The surface this nanobody covers is a mostly helical patch on a bacterial carrier domain-containing protein. It takes in the start of the target chain, the helix and loop that follow, and part of another helix further along the sequence.

Target sequence: MHDKLVLLFADELDVDPATLNDASSPDTVDSWDSLAAMRLVAAIETVFSVSLSARDVMRMRTIGIAREVLQAKGADI

Starting nanobody: QLQLVESGGGLVQAGGSMRLSCAASRNDGIFSIGWHRQAPGKQRELVAKILLEFIQYADSVKGRFTISRDNTKNTVYLQMNSLKVEDTAVYYCAARLEDDAGTYWGQGTQVTVSS

Computed backbone of the complex, before any changes:
Amino acid sequence: MHDKLVLLFADELDVDPATLNDASSPDTVDSWDSLAAMRLVAAIETVFSVSLSARDVMRMRTIGIAREVLQAKGADI
Amino acid sequence: QLQLVESGGGLVQAGGSMRLSCAASRNDGIFSIGWHRQAPGKQRELVAKILLEFIQYADSVKGRFTISRDNTKNTVYLQMNSLKVEDTAVYYCAARLEDDAGTYWGQGTQVTVSS
């Protein structure tokens, strides 16, 4: 069973959740382009009820960093 | 395995309303379910979805379309109000399972909005 963040990324990137991990990045996932990144930000804000600053978005280079950002904001992750 | 069956499409005048239904063959394990559409000569685009129980809409349909889910009937609905000619498309139900790769698609239902 995959956690909520991994499932969110899998859905937005249209990939098998089993292929994702905290090291996954635009360099390792072909579908993670600039448009997908915009969708991911919107989806994260909706699902986790957070607001992401431009600084937050720039820091979120991997799923693992996204997890750290969300944890710092007190999200239910 | 997941089977999705759409219904409710057809012809409607601009300004009118229509409700699409998507019956799913399975109750559990669906973490993303919703509607996409494809107009002639265009790429398939997201219309609305329920992702981890949270609702998302394309900007072009916000305020006009409403997605909802009835778990007792394993059915997802798309209520389409204030329809425009540009809403004309084949509408597809799509879903993803936690324990399986890929997206499951229905057969599609045509929605035609006439002026």

All structures and binding outcomes here are computed, and none has been checked by experiment. Residues are numbered sequentially along each chain, not by an antibody scheme. Each candidate is built on and compared with the best design so far, which I call the reference.

The first candidate, K49E in CDR2, has far weaker predicted binding than the starting design. The binder's Lys49 forms salt bridges with the target's Asp11 and Glu12, whereas with glutamate there the model cannot place the nanobody reliably. The likely cause is that a negative charge now faces acidic side chains, turning attraction into repulsion.

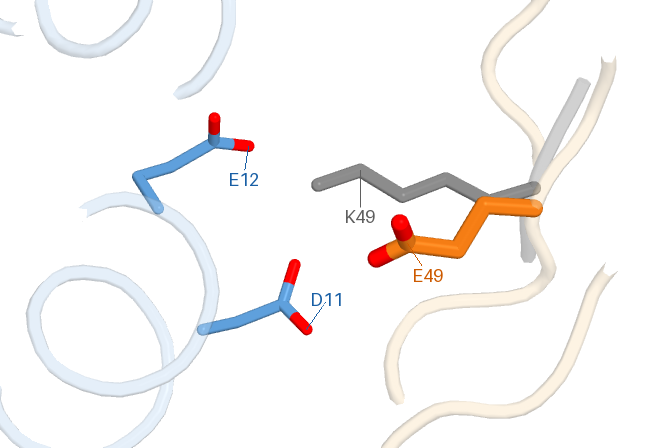
K49E is shown beside target Asp11 and Glu12, with the old side chain in gray, the new one in orange and the target's residues in blue. Here and below, any dashes link polar atoms that lie close in one sampled model; the text follows the consensus of the predictions, so the two can differ.

T103R, in CDR3, scores above the reference. Thr103 only grazes the target's Asp14, while the longer, positively charged arginine makes salt bridges to both Asp11 and Asp14. Packing shifts elsewhere, and the binder's Lys49 adds a hydrogen bond to the Asp11 backbone, but the new charge pairing is the simplest explanation. Arg103 is carried forward.

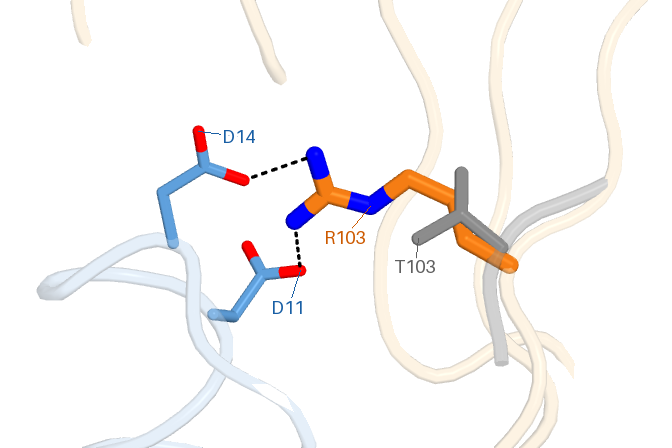
T103R is shown with target Asp11 and Asp14, the old binder laid onto the new pose.

With S32N in CDR1, predicted affinity is much lower. Asparagine keeps the hydrogen bond that Ser32 makes to the target's Asp11 and also presses against that residue, but the nanobody shifts. Some contacts form and others break, including the bond from binder Lys49 to the Asp11 backbone. There is probably too little room here for the larger side chain, and serine stays.

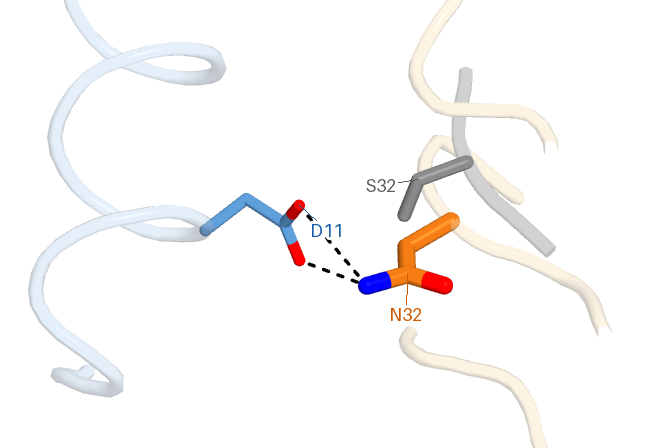
S32N is shown next to target Asp11.

F54S, in CDR2, scores below the reference. Phe54 lies across Ala42, Ala43 and Thr46 on the target's later helix, and serine reaches only Thr46. The binder's Gln56 picks up a hydrogen bond to target Glu12, which apparently does not make up for the surface the ring covered.

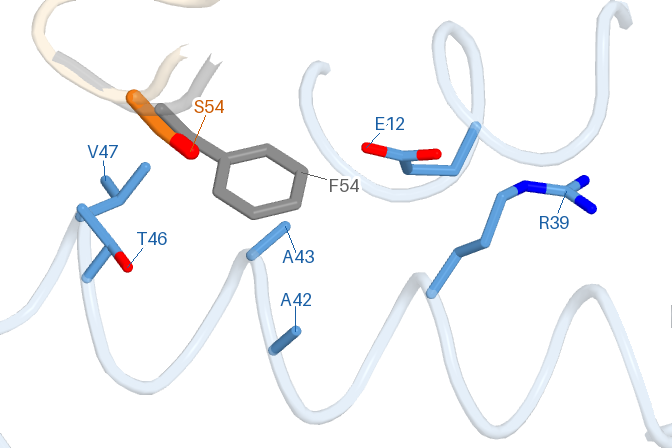
F54S is shown among target Glu12, Arg39, Ala42, Ala43, Thr46 and Val47.

Swapping in D100G in CDR3 makes predicted binding stronger. Asp100 has no lasting contact with the target, and glycine just brushes its His2, Leu7 and Pro17, while the binder's Arg103 gains a hydrogen bond to the backbone of target Asp11. Removing a negative charge near an acidic surface may help, as may glycine's freedom to let the loop settle. The reference now carries T103R and D100G.

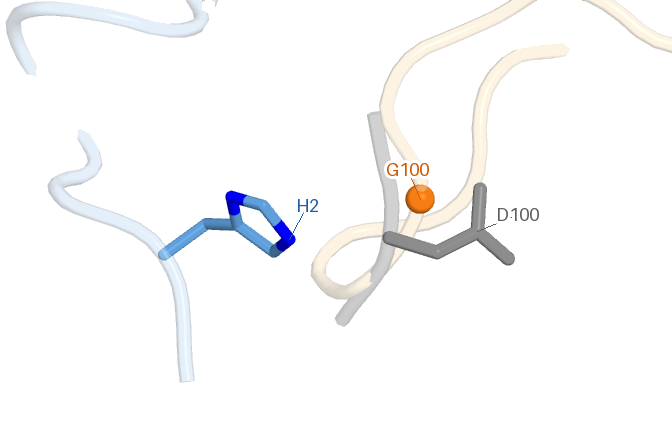
D100G is shown near target His2.

The next candidate combines F31V in CDR1, F54S in CDR2 and E98R in CDR3, and the model finds it more likely to bind. Val31 keeps the phenylalanine's contact with target Leu7 but gives up Leu8. Ser54 leaves target Ala42 and Ala43, sits against Thr46 and Val47, and hydrogen bonds to the Thr46 backbone. Where Glu98 hardly reached the target, Arg98 lies against Met1 and Leu7 and bonds to the backbone of His2.

Elsewhere, the binder's Gln56 bonds to target Glu12, and its Arg96 gains a salt bridge to Asp14 and a hydrogen bond to the Ala10 backbone. No one swap can take the credit. Since F54S alone was unfavorable, either the others outweigh it or it behaves differently in this setting. All three enter the reference.

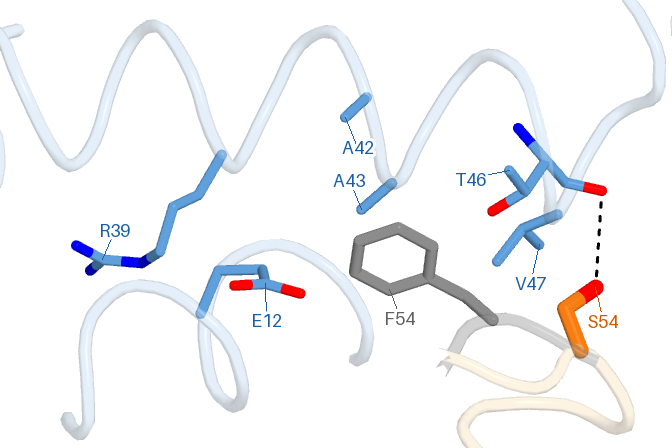
F54S, one of the combined swaps, is shown with target Glu12, Arg39, Ala42, Ala43, Thr46 and Val47.

L51D in CDR2 leaves the design far less likely to bind, by the model. Leu51 nestles against the target's Leu8, Asp11 and Val47, spanning both helices, and the aspartate version yields no dependable pose. It would presumably bury a charge among hydrophobic side chains, right next to the like-charged Asp11.

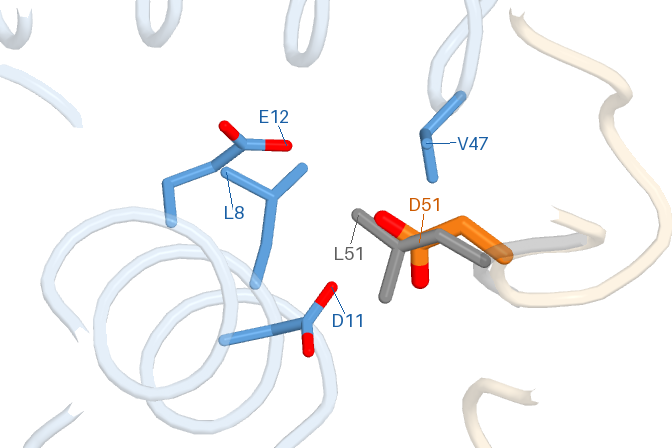
L51D is shown with target Leu8, Asp11, Glu12 and Val47.

Predicted affinity is lower with R98F in CDR3. Phenylalanine still touches target Leu7, but the arginine's contact with Met1 and its hydrogen bond to the His2 backbone are gone, and the binder's Leu51 comes off target Leu8. A ring can replace some of arginine's packing, though it supplies neither a charge nor a hydrogen bond donor.

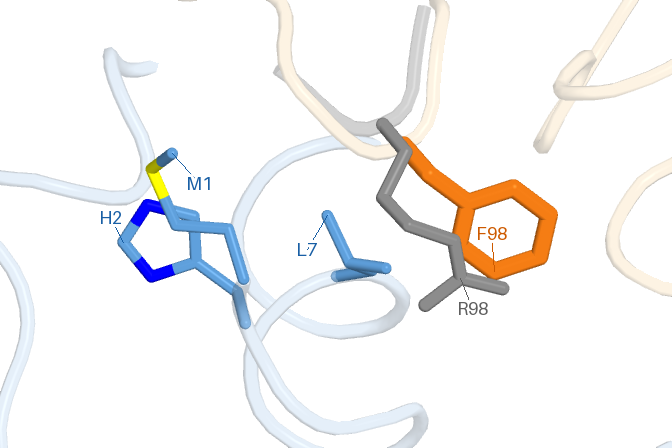
R98F is shown beside target Met1, His2 and Leu7.

R98L, at the same position, also scores below the reference. Leucine holds on to target Met1 while losing Leu7 and the His2 bond. Taken with the phenylalanine result, this suggests that hydrophobic contact alone does not do arginine's job.

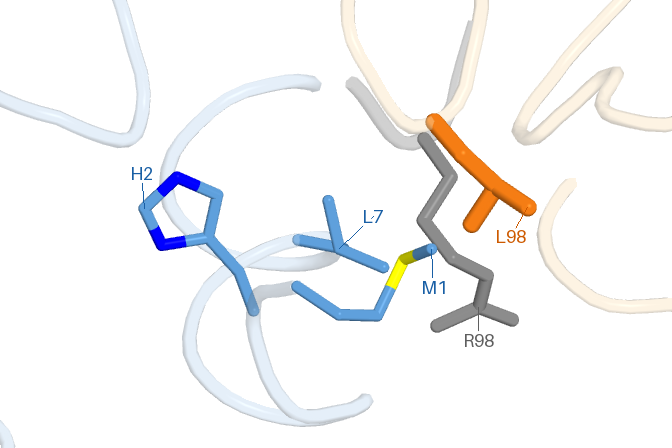
R98L is shown with target Met1, His2 and Leu7.

Back in CDR2, S54Y weakens predicted binding. Tyrosine covers target Ala42, Ala43 and Thr46 much as phenylalanine did, at the expense of serine's Val47 contact and its bond to the Thr46 backbone. The hydrogen bonds from binder Gln56 to target Glu12 and from binder Arg96 to the Ala10 backbone also disappear. An aromatic ring outranked serine earlier, so the preference here may depend on the surrounding residues, or on tyrosine's extra hydroxyl.

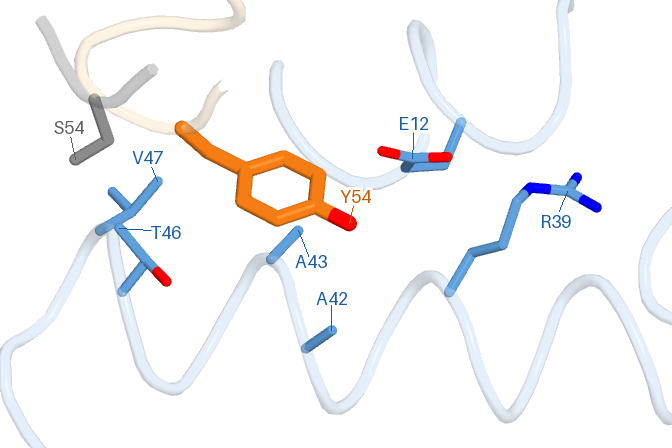
S54Y is shown among target Glu12, Arg39, Ala42, Ala43, Thr46 and Val47.

A101I, in CDR3, has lower predicted affinity than the reference. Ala101 rests against Asp16 in the target's loop, yet the larger isoleucine makes only glancing contact. The binder's Arg96 also exchanges its bond to the Ala10 backbone for packing against target Asp11, which hints that the added bulk nudges CDR3 out of place.

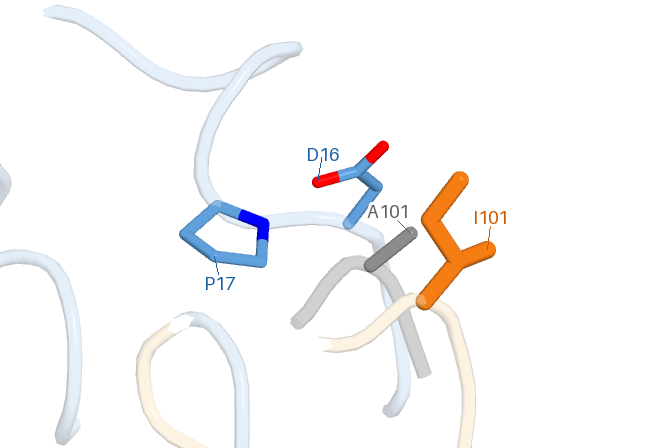
A101I is shown next to target Asp16 and Pro17.

The R98T candidate is less likely to bind, according to the model. Threonine keeps the contact with target Leu7 but loses those with Met1 and His2, and the binder's Leu51 trades target Leu8 for Glu12. A short polar side chain seems unable to stand in for arginine either, so Arg98 remains.

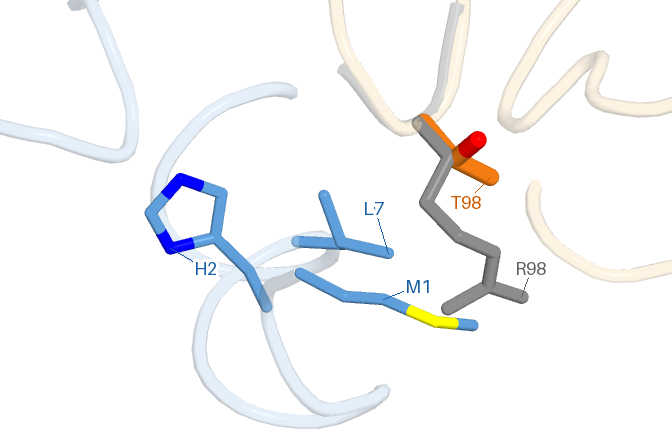
R98T is shown beside target Met1, His2 and Leu7.

With A101Y, the design scores below the reference. Tyrosine sits against target Asp16 as alanine does, so the local contact does not explain the result. As with isoleucine, however, binder Arg96 loses its bond to the target's Ala10 backbone, and here Leu51 also leaves target Leu8. Both swaps fit the idea that position 101 suits a small residue.

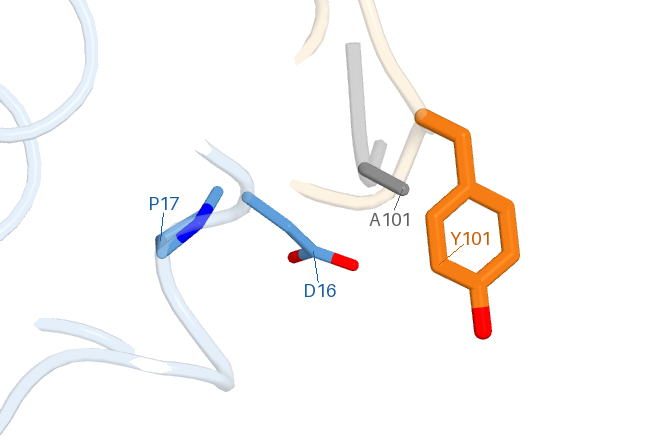
A101Y is shown with target Asp16 and Pro17.

S54R leaves predicted binding essentially unchanged. Arginine lies against target Thr46 and Val47 like serine, although the bond to the Thr46 backbone is lost, along with the one from binder Gln56 to target Glu12. Those hydrogen bonds therefore look dispensable, or at least easy to compensate for. The reference keeps Ser54.

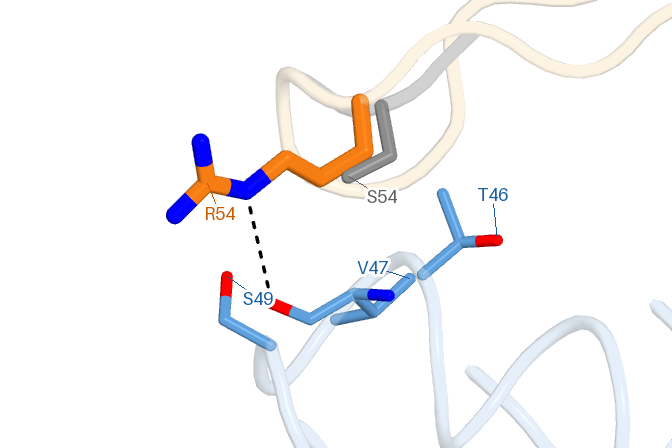
S54R is shown near target Thr46, Val47 and Ser49.

Q56L, in CDR2, gives higher predicted affinity. Glutamine's hydrogen bond to target Glu12 is replaced by leucine packing against Ala43 and Thr46, and the binder's Ser54 loses its bond to the Thr46 backbone. Covering this helix face is plausibly worth more than polar contacts that must compete with water. Leu56 joins the reference.

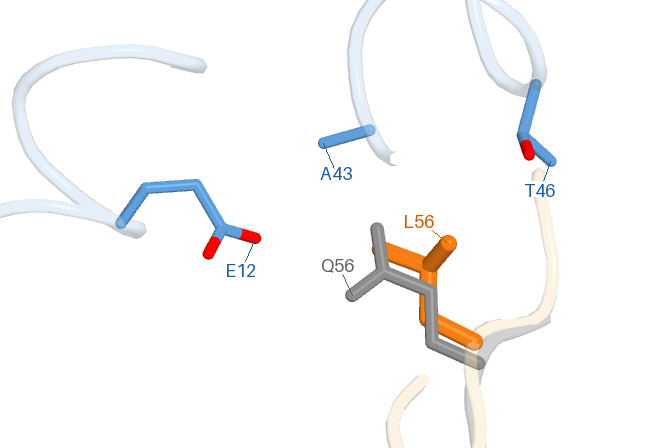
Q56L is shown with target Glu12, Ala43 and Thr46.

A candidate joining L51F in CDR2 with R98K and D99G in CDR3 has weaker predicted binding. Phe51 retains leucine's contacts with target Leu8, Asp11 and Val47 and adds Leu7, but the neighboring Leu52 loses target Leu8 and Val47, and Ser54 loses Thr46. Lys98 touches target Met1, whereas Arg98 in the current reference rests on Leu7. Asp99 only skimmed Met1, and glycine makes no stable contact. The larger ring may be levering CDR2 away, but these swaps cannot be judged separately, and none is kept.

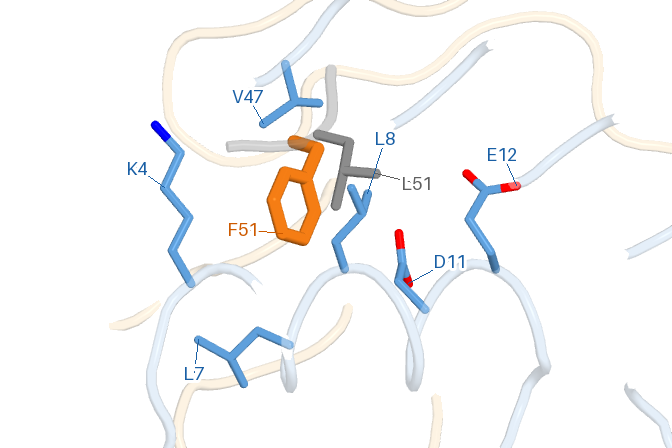
L51F is shown among target Lys4, Leu7, Leu8, Asp11, Glu12 and Val47.

The best design in the series is thus the Q56L candidate, which carries F31V, F54S, Q56L, E98R, D100G and T103R. Its predicted binding is far stronger than that of the start, and its interface is modelled with confidence.

Final sequence: QLQLVESGGGLVQAGGSMRLSCAASRNDGIVSIGWHRQAPGKQRELVAKILLESILYADSVKGRFTISRDNTKNTVYLQMNSLKVEDTAVYYCAARLRDGAGRYWGQGTQVTVSS

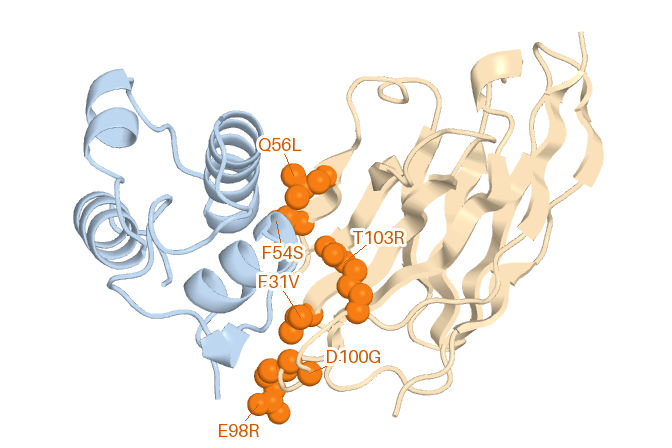
The whole final complex is shown with the target in pale blue, the binder in pale orange and the side chains that differ from the start as orange spheres.

For this target, the predictions favor positive charge facing the acidic cluster of Asp11, Glu12 and Asp14, supplied by the binder's Lys49, Arg96 and Arg103, with a small Ser32 hydrogen bonding to Asp11. Beside that cluster they favor aliphatic packing: binder Leu51 and Leu52 against target Leu8 and Val47, and binder Leu56 against Ala43 and Thr46. In CDR3, arginine is preferred at 98, near the start of the target chain, along with glycine at 100 and alanine at 101. Binder position 54 depends on context, with serine and arginine faring about equally where they were compared. The swaps to avoid most, by the model, are an acidic residue at binder position 49 or 51 and a larger one such as asparagine at 32, followed by bulk at 101 and uncharged replacements for Arg98.